Nanobody recognition of a Phycicoccus transcriptional regulator

The target was a helix-turn-helix transcriptional regulator from Phycicoccus, with this sequence: MPGPAVERFLATVHPLLRDADPALSRLGERHELVAVFGDLEARTRRSLWNMQVSVGAAFAHRTRPLNASSRARGIEERMIHDRTQAARLPLVTTYDPHLRVGSVSTQLMVLDERYAVLPGAPGTDDTWSAFGTADPDLVALARAAFLETWEAAVPWSEAGLRPPLPQRRFDVAMLLVDGRSDREIAGELGISARTVSLEVRAVIDWLGARSRSHAVAMLVGAA

The starting binder was a nanobody (VHH): QVQLVESGGGLVQPGGSLRLSCAASGFTISTVGMGWYRQAPGKQRELVARFLPGDIKKYADSVKGRFTISGDNAKNTVYLQMNSLKPEDTAVYYCNAEVLVWDGRITFYDYWGQGTQVTVSS

The two are predicted to dock like this:
Amino acid sequence: MPGPAVERFLATVHPLLRDADPALSRLGERHELVAVFGDLEARTRRSLWNMQVSVGAAFAHRTRPLNASSRARGIEERMIHDRTQAARLPLVTTYDPHLRVGSVSTQLMVLDERYAVLPGAPGTDDTWSAFGTADPDLVALARAAFLETWEAAVPWSEAGLRPPLPQRRFDVAMLLVDGRSDREIAGELGISARTVSLEVRAVIDWLGARSRSHAVAMLVGAA
Amino acid sequence: QVQLVESGGGLVQPGGSLRLSCAASGFTISTVGMGWYRQAPGKQRELVARFLPGDIKKYADSVKGRFTISGDNAKNTVYLQMNSLKPEDTAVYYCNAEVLVWDGRITFYDYWGQGTQVTVSS
């Protein structure tokens, strides 16, 4: 059950989305979101707060460079995933090593404590679109909703999630998901086929998978 | 169990005033997005005003400066004060609530009152 700050935020923004209120600006549709989030990340100066109900493995992979860019620029990041949904994405701790998990009722991003990004109204053409607002009253509600969720969330290590992969093992896992053979992975990464075979085994073991194909299914959230 | 009951409509001269009331039961108005809509004959229902959590108020351009929405938490009632009424304000006025329900996910349910007639004519 969502807490009072999340309830207040949703009860306020949902009617405004329905009414097409000018306090909320449509930023883009689902297929545009990688570019939209790239632009928002580039303009973020101090902090990026993000909470996710769920995210697909492919989308998380495509947006991973933005997280790395924010960290390299020293942006204060706070990332929350829904605990149940996070358990279905084994690489989530590799994408966000300081992730917290808990009960997340809505997608929400707060940038520089002055701009909020939220999804469109459920059951409409805009359900998968992103909307944004700089309205001070709406941003204050969004900040409160995020902080309520953040304070109730726990570090991933306290939630039984798998630890982050080392960089090379992560690169091997990504190419494994892309359907590459060990030889193709070896060529792509400039390492020996023997080293790739050992890294693939380590990925399988890290997942507790029964096979290479089971590991791929687990990495994409299909197992 | 959720009910919205409008009252306060009537016949009024141009330039006159009316105060509409929407008494709510089955939920607390301070946690809900409340609104007033109106529907004139042959027209679609249109938003008039919103009363949102945190005392956030929104108005349609056509009524801005003339209408004021407010709430009384003790009476669980939302009001629409309508001043400087014009013939084009003639409509049935409906109270609306968007009630958030948790059933393993967030679901919003719309509730409507039966409406109250406002007629502005000389």

The site was mostly helical. It ran from the target's Met1 and Pro2 along a stretch where Leu10, Ala11, Pro15 and Leu16 lay between charged residues, with Asp137 and Leu141 nearby. Numbering is sequential along each chain and follows no antibody scheme. All structures and binding effects were computed, and only experiments could confirm them.

The first mutant, p.Gly33Asp/p.Leu52Ile/p.Trp102Leu/p.Ile106Val, had far weaker predicted binding than the starting design. In the binder's CDR3, Trp102 had covered target Met1 and Pro2, and Ile106 had met Pro2, Leu10 and Ser105. Shrinking both may have sacrificed nonpolar contact, while the new aspartate brought charge near target Ala11 and Pro15. No reliable pose emerged to check either idea.

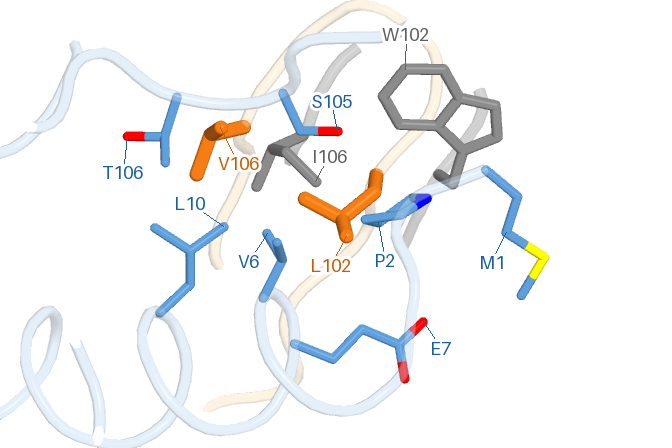
Swaps p.Ile106Val/p.Trp102Leu are overlaid on the earlier pose, with old side chains gray, new ones orange, and target residues including Met1, Pro2 and Leu10 blue. Each close-up shows one of several predicted models, with close polar atoms joined by dashes; only those that persist from model to model count as bonds in the text.

With p.Arg50Pro/p.Asn96Arg, predicted affinity fell far below that of the start. Arg50 in CDR2 had formed a salt bridge with target Asp19, and Asn96 in CDR3 had hydrogen-bonded to target Arg18. The complex could not be modelled confidently, but proline could not supply that bridge, and an arginine facing Arg18 would probably be repelled.

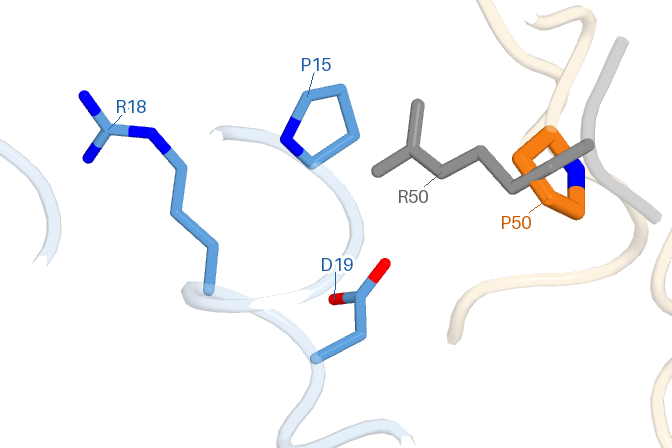
Swap p.Arg50Pro is shown with target Pro15, Arg18 and Asp19.

Mutant p.Thr28Ser/p.Val32Ser/p.Gly33Ser/p.Lys58Arg showed stronger predicted binding and became the current lead. Its new CDR1 serines at most grazed the target, while Arg58 in CDR2 kept the lysine's packing against target Leu16 and its salt bridge to Asp21. Binder Thr31 gained contact with target Glu7, but binder Tyr37, Leu47 and Leu52 lost contacts with target Arg18, Asp19 and Pro15, respectively. These shifts did not clearly explain the gain, and no single swap could be credited.

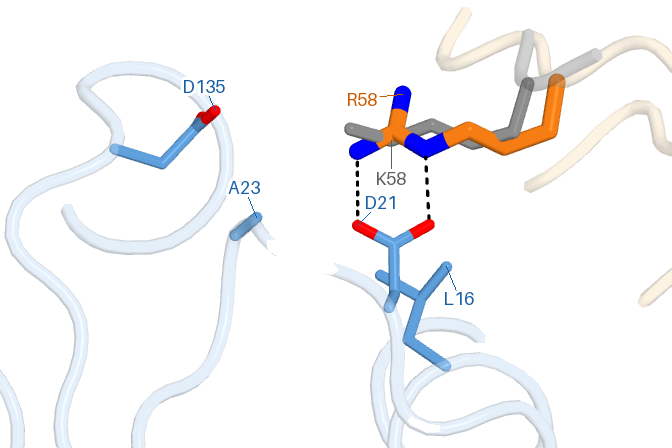
Swap p.Lys58Arg is shown with target Leu16, Asp21 and Ala23.

For p.Ser33Arg/p.Leu52Thr, predicted binding was much weaker than for the current lead, and no dependable pose was found. Binder Ser33 had lain close to target Ala11 and Pro15, where a long, charged arginine may not have fitted. In CDR2, threonine offered less hydrocarbon than leucine for packing against target Thr12 and Leu16.

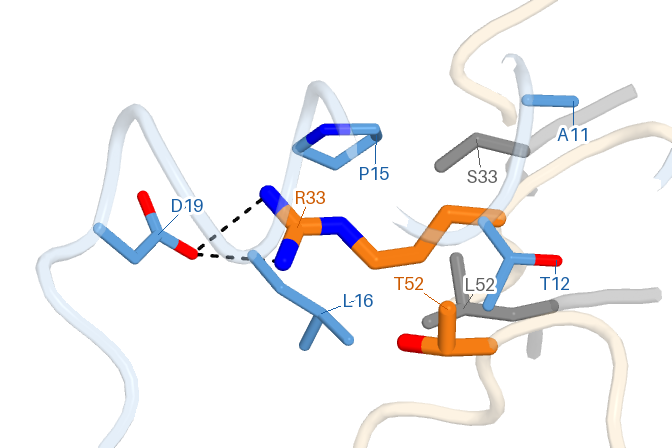
Swaps p.Ser33Arg/p.Leu52Thr appear beside target Ala11, Thr12, Pro15 and Leu16.

The combination p.Ser33Pro/p.Glu98Arg/p.Leu100Phe/p.Phe108Tyr lowered predicted affinity sharply. Glu98 in CDR3 had paired with target Arg18, so reversing its charge plausibly turned attraction into repulsion. Binder Leu100 and Phe108, both resting on target Leu10, grew at the same time. With the pose unresolved, the cause remained open.

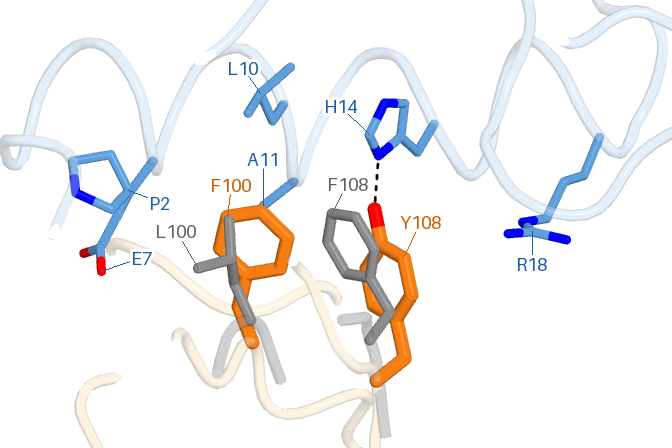
Swaps p.Leu100Phe/p.Phe108Tyr appear with target Glu7, Leu10, Ala11 and His14.

Mutant p.Ser33Thr/p.Phe108Tyr was predicted to bind far more weakly than the current lead and could not be placed with confidence. Binder Phe108 had packed against target Leu10, Ala11 and His14, where an added hydroxyl might have been buried without a partner. Threonine's extra methyl might equally have crowded target Ala11 and Pro15. Such small additions suggested a tight fit at one or both positions.

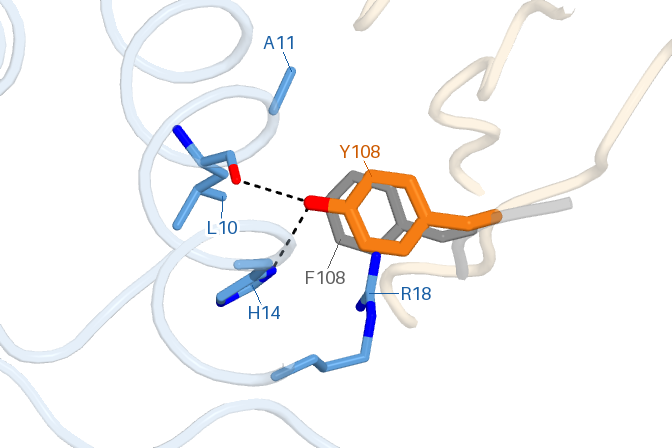
Swap p.Phe108Tyr is shown among target Leu10, Ala11, His14 and Arg18.

After p.Thr31His/p.Arg50Val/p.Leu100Trp/p.Phe108Thr, predicted affinity was much lower. The swaps removed the arginine that bridged to target Asp19 and the ring that lay against target His14, and introduced bulkier side chains near target Glu7. Lost pairing, lost packing or crowding could each have contributed, since no trustworthy structure distinguished them.

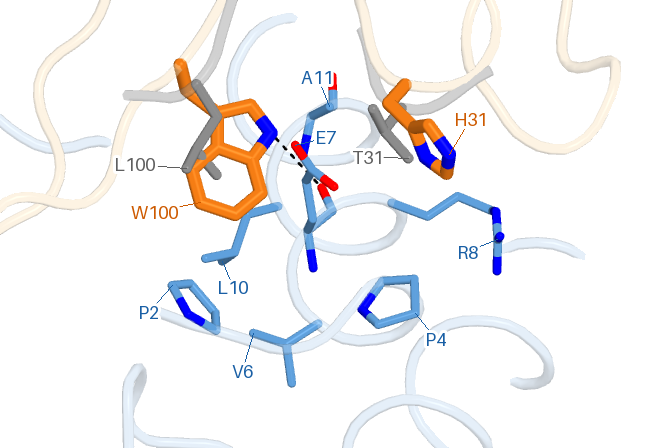
Swaps p.Thr31His/p.Leu100Trp appear with target Glu7, Arg8, Leu10 and Ala11.

For p.Ser30Asp/p.Gly54Glu, predicted affinity was higher, and this mutant became the current lead. Gly54 in CDR2 had made no lasting contact, whereas glutamate packed against target Arg8 and Leu141 and formed a salt bridge with Arg8. Asp30 in CDR1, like the serine before it, only brushed that arginine. The new bridge was the likeliest explanation, although the aspartate's charge may have helped and neither swap was tested alone.

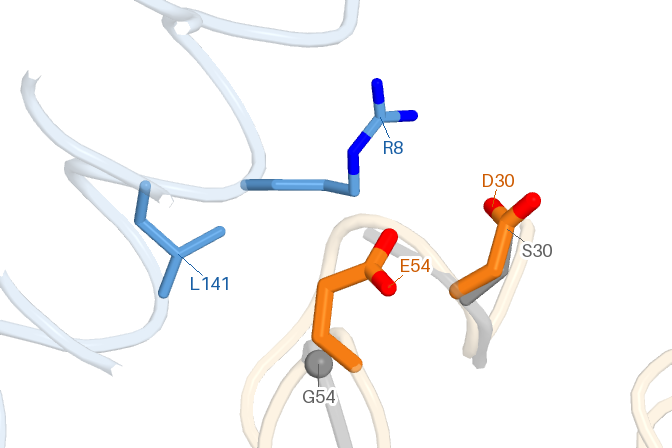
Swaps p.Ser30Asp/p.Gly54Glu are shown with target Arg8 and Leu141.

The pair p.Leu52Glu/p.Arg58Gln made predicted binding much weaker than that of the new lead and left the pose uncertain. Both original CDR2 side chains had rested on target Leu16. Glutamate probably suited that nonpolar surface poorly, because burying a charge costs hydration, and neutral glutamine could not preserve the salt bridge to target Asp21.

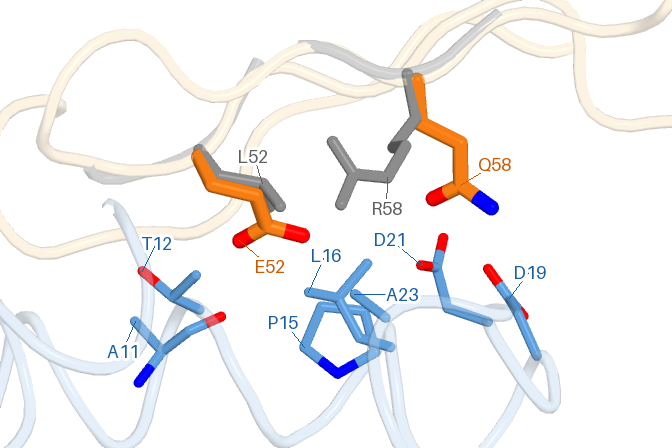
Swaps p.Leu52Glu/p.Arg58Gln are laid onto the earlier pose near target Thr12, Leu16 and Asp21.

With p.Thr31Val/p.Leu100Lys, predicted binding was weaker. Binder Val31 kept threonine's contacts with target Glu7 and Arg8. Binder Lys100 hydrogen-bonded to the backbone of target Glu7 and packed against Leu10 and Ala11, but its CDR3 neighbours Ile106 and Phe108 lost contact with target Leu10, and Phe108 also with Ala11. The added hydrogen bond apparently did not repay the disturbed hydrophobic cluster.

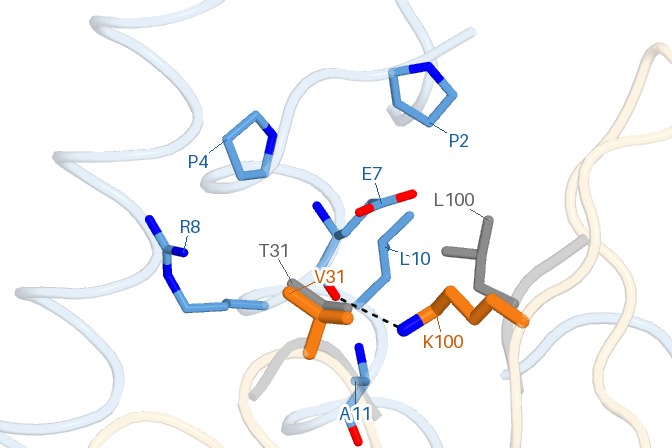
Swaps p.Thr31Val/p.Leu100Lys appear beside target Glu7, Arg8, Leu10 and Ala11.

Mutant p.Ser33Tyr/p.Arg58Ile/p.Glu98Val/p.Leu100Thr had far lower predicted affinity and no convincing bound arrangement. It removed the salt-bridge partners of both Asp21 and Arg18 on the target. In the current lead, binder Ser33 packed directly against target Pro15, which probably left little room for a tyrosine ring.

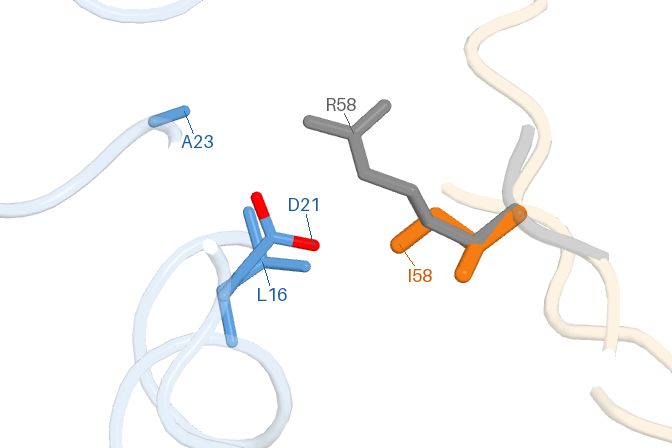
Swap p.Arg58Ile is overlaid on the earlier pose with target Leu16, Asp21 and Ala23.

Swaps p.Asp30Asn/p.Ser32Arg/p.Ile56Val/p.Arg58Tyr greatly weakened predicted binding. CDR1 became more positive near target Arg8, the CDR2 side chain touching target Asp137 was shortened, and tyrosine offered no charge to target Asp21. Poorer charge matching was a reasonable inference, though no reliable pose supported it.

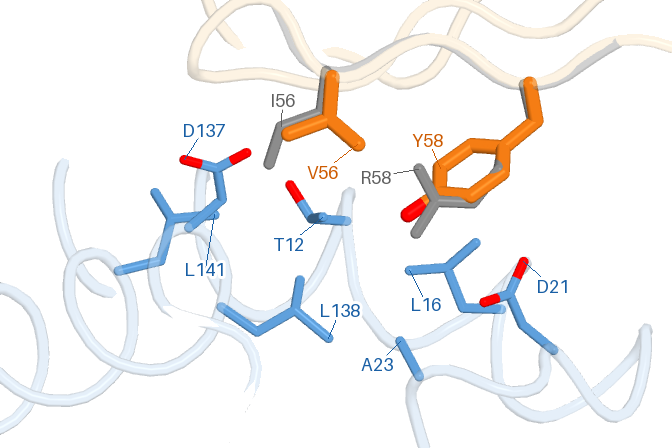
Swaps p.Ile56Val/p.Arg58Tyr are set on the earlier pose near target Leu16, Asp21 and Asp137.

For p.Asp30Thr/p.Arg50Gly, predicted affinity dropped steeply, and the binder's placement was unclear. Binder Arg50 had sat close to the like charge of target Arg18, but it had also packed against Pro15 and bridged to Asp19. Any relief from repulsion seemed outweighed by losing those contacts, the negative charge near target Arg8, or both.

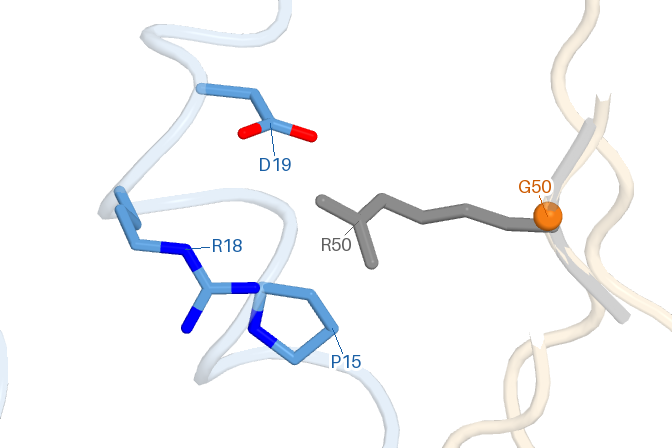
Swap p.Arg50Gly is laid onto the earlier pose beside target Pro15, Arg18 and Asp19.

Mutant p.Leu52Lys/p.Glu54Pro/p.Arg58Pro/p.Phe108His gave far weaker predicted binding, without a settled pose. The prolines removed the partners of target Arg8 and Asp21 and may have distorted CDR2. Lysine and histidine also put more polar groups where the binder had covered target Leu16 and Leu10.

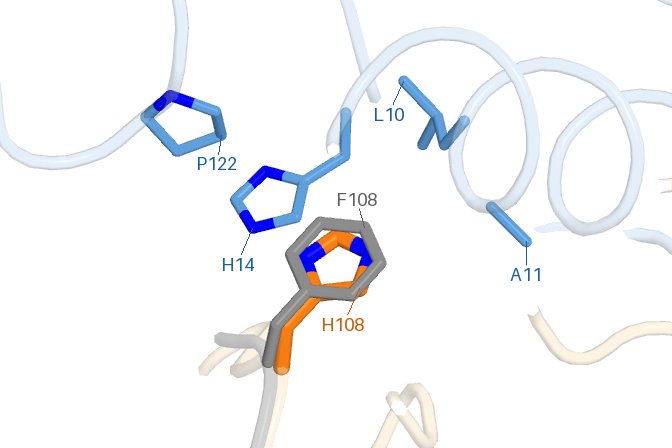
Swap p.Phe108His is overlaid on the earlier pose with target Leu10, Ala11 and His14.

With p.Ser33Met/p.Pro53Ser/p.Leu100Trp/p.Trp102Phe, predicted affinity was far below that of the current lead. Binder Pro53 had fitted against target Arg8, Ala11 and Thr12, and serine may have loosened that part of CDR2. The other swaps added bulk near target Pro15 and Leu10 and reduced the ring over Met1 and Pro2. The modelled complex was too uncertain to separate these effects.

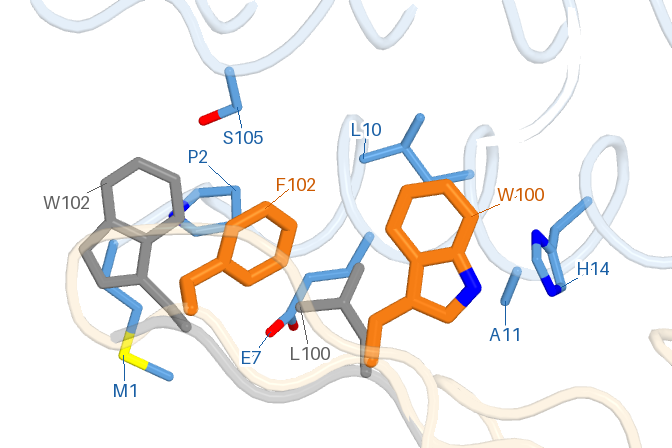
Swaps p.Leu100Trp/p.Trp102Phe are set on the earlier pose near target Met1, Pro2, Glu7 and Leu10.

The pair p.Ser33Val/p.Arg58His left predicted binding much weaker and yielded no credible pose. Branched valine may have crowded target Pro15. Histidine, shorter than arginine and mostly uncharged at neutral pH, was unlikely to maintain the bridge to target Asp21.

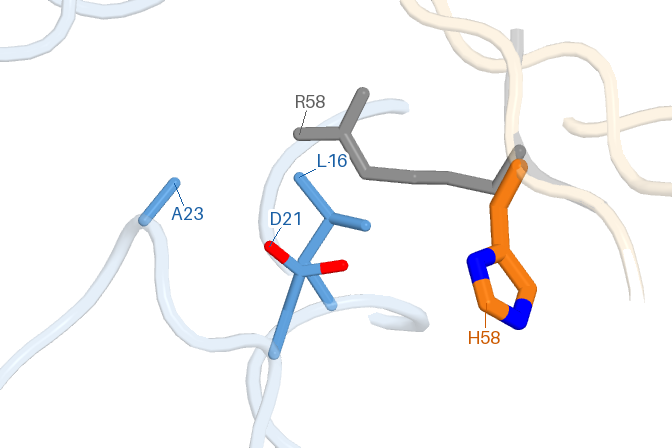
Swap p.Arg58His is laid onto the earlier pose beside target Leu16, Asp21 and Ala23.

The best design overall carried p.Thr28Ser/p.Ser30Asp/p.Val32Ser/p.Gly33Ser/p.Gly54Glu/p.Lys58Arg. Its predicted binding was far stronger than that of the start, and its interface was modelled with confidence. Its sequence was: QVQLVESGGGLVQPGGSLRLSCAASGFSIDTSSMGWYRQAPGKQRELVARFLPEDIKRYADSVKGRFTISGDNAKNTVYLQMNSLKPEDTAVYYCNAEVLVWDGRITFYDYWGQGTQVTVSS

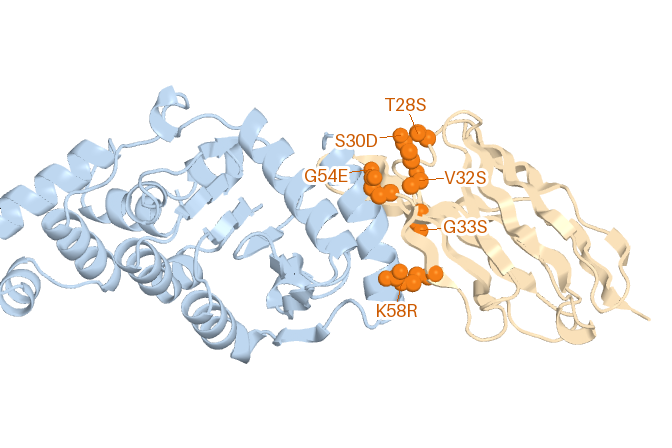
The whole final complex is shown with the target pale blue, the binder pale orange, and side chains that differ from the start as orange spheres.

The predictions favored a binder that covered the target's nonpolar helix face and matched the charges around it. Binder Glu54 and Glu98 paired with target Arg8 and Arg18, and binder Arg50 and Arg58 with target Asp19 and Asp21. Nonpolar Leu52 and Pro53 in CDR2 lay around target Thr12, while in CDR3, Leu100, Ile106 and Phe108 clustered on target Leu10 and Trp102 covered the target's N terminus. Binder position 33 appeared to need a very small side chain, since every mutant with anything but glycine or serine there fared far worse. Because swaps always came in groups, these preferences remained inferences, but the predictions favored avoiding bulk at that position, keeping the salt bridges intact, and leaving polar groups out of binder positions 52, 100 and 108.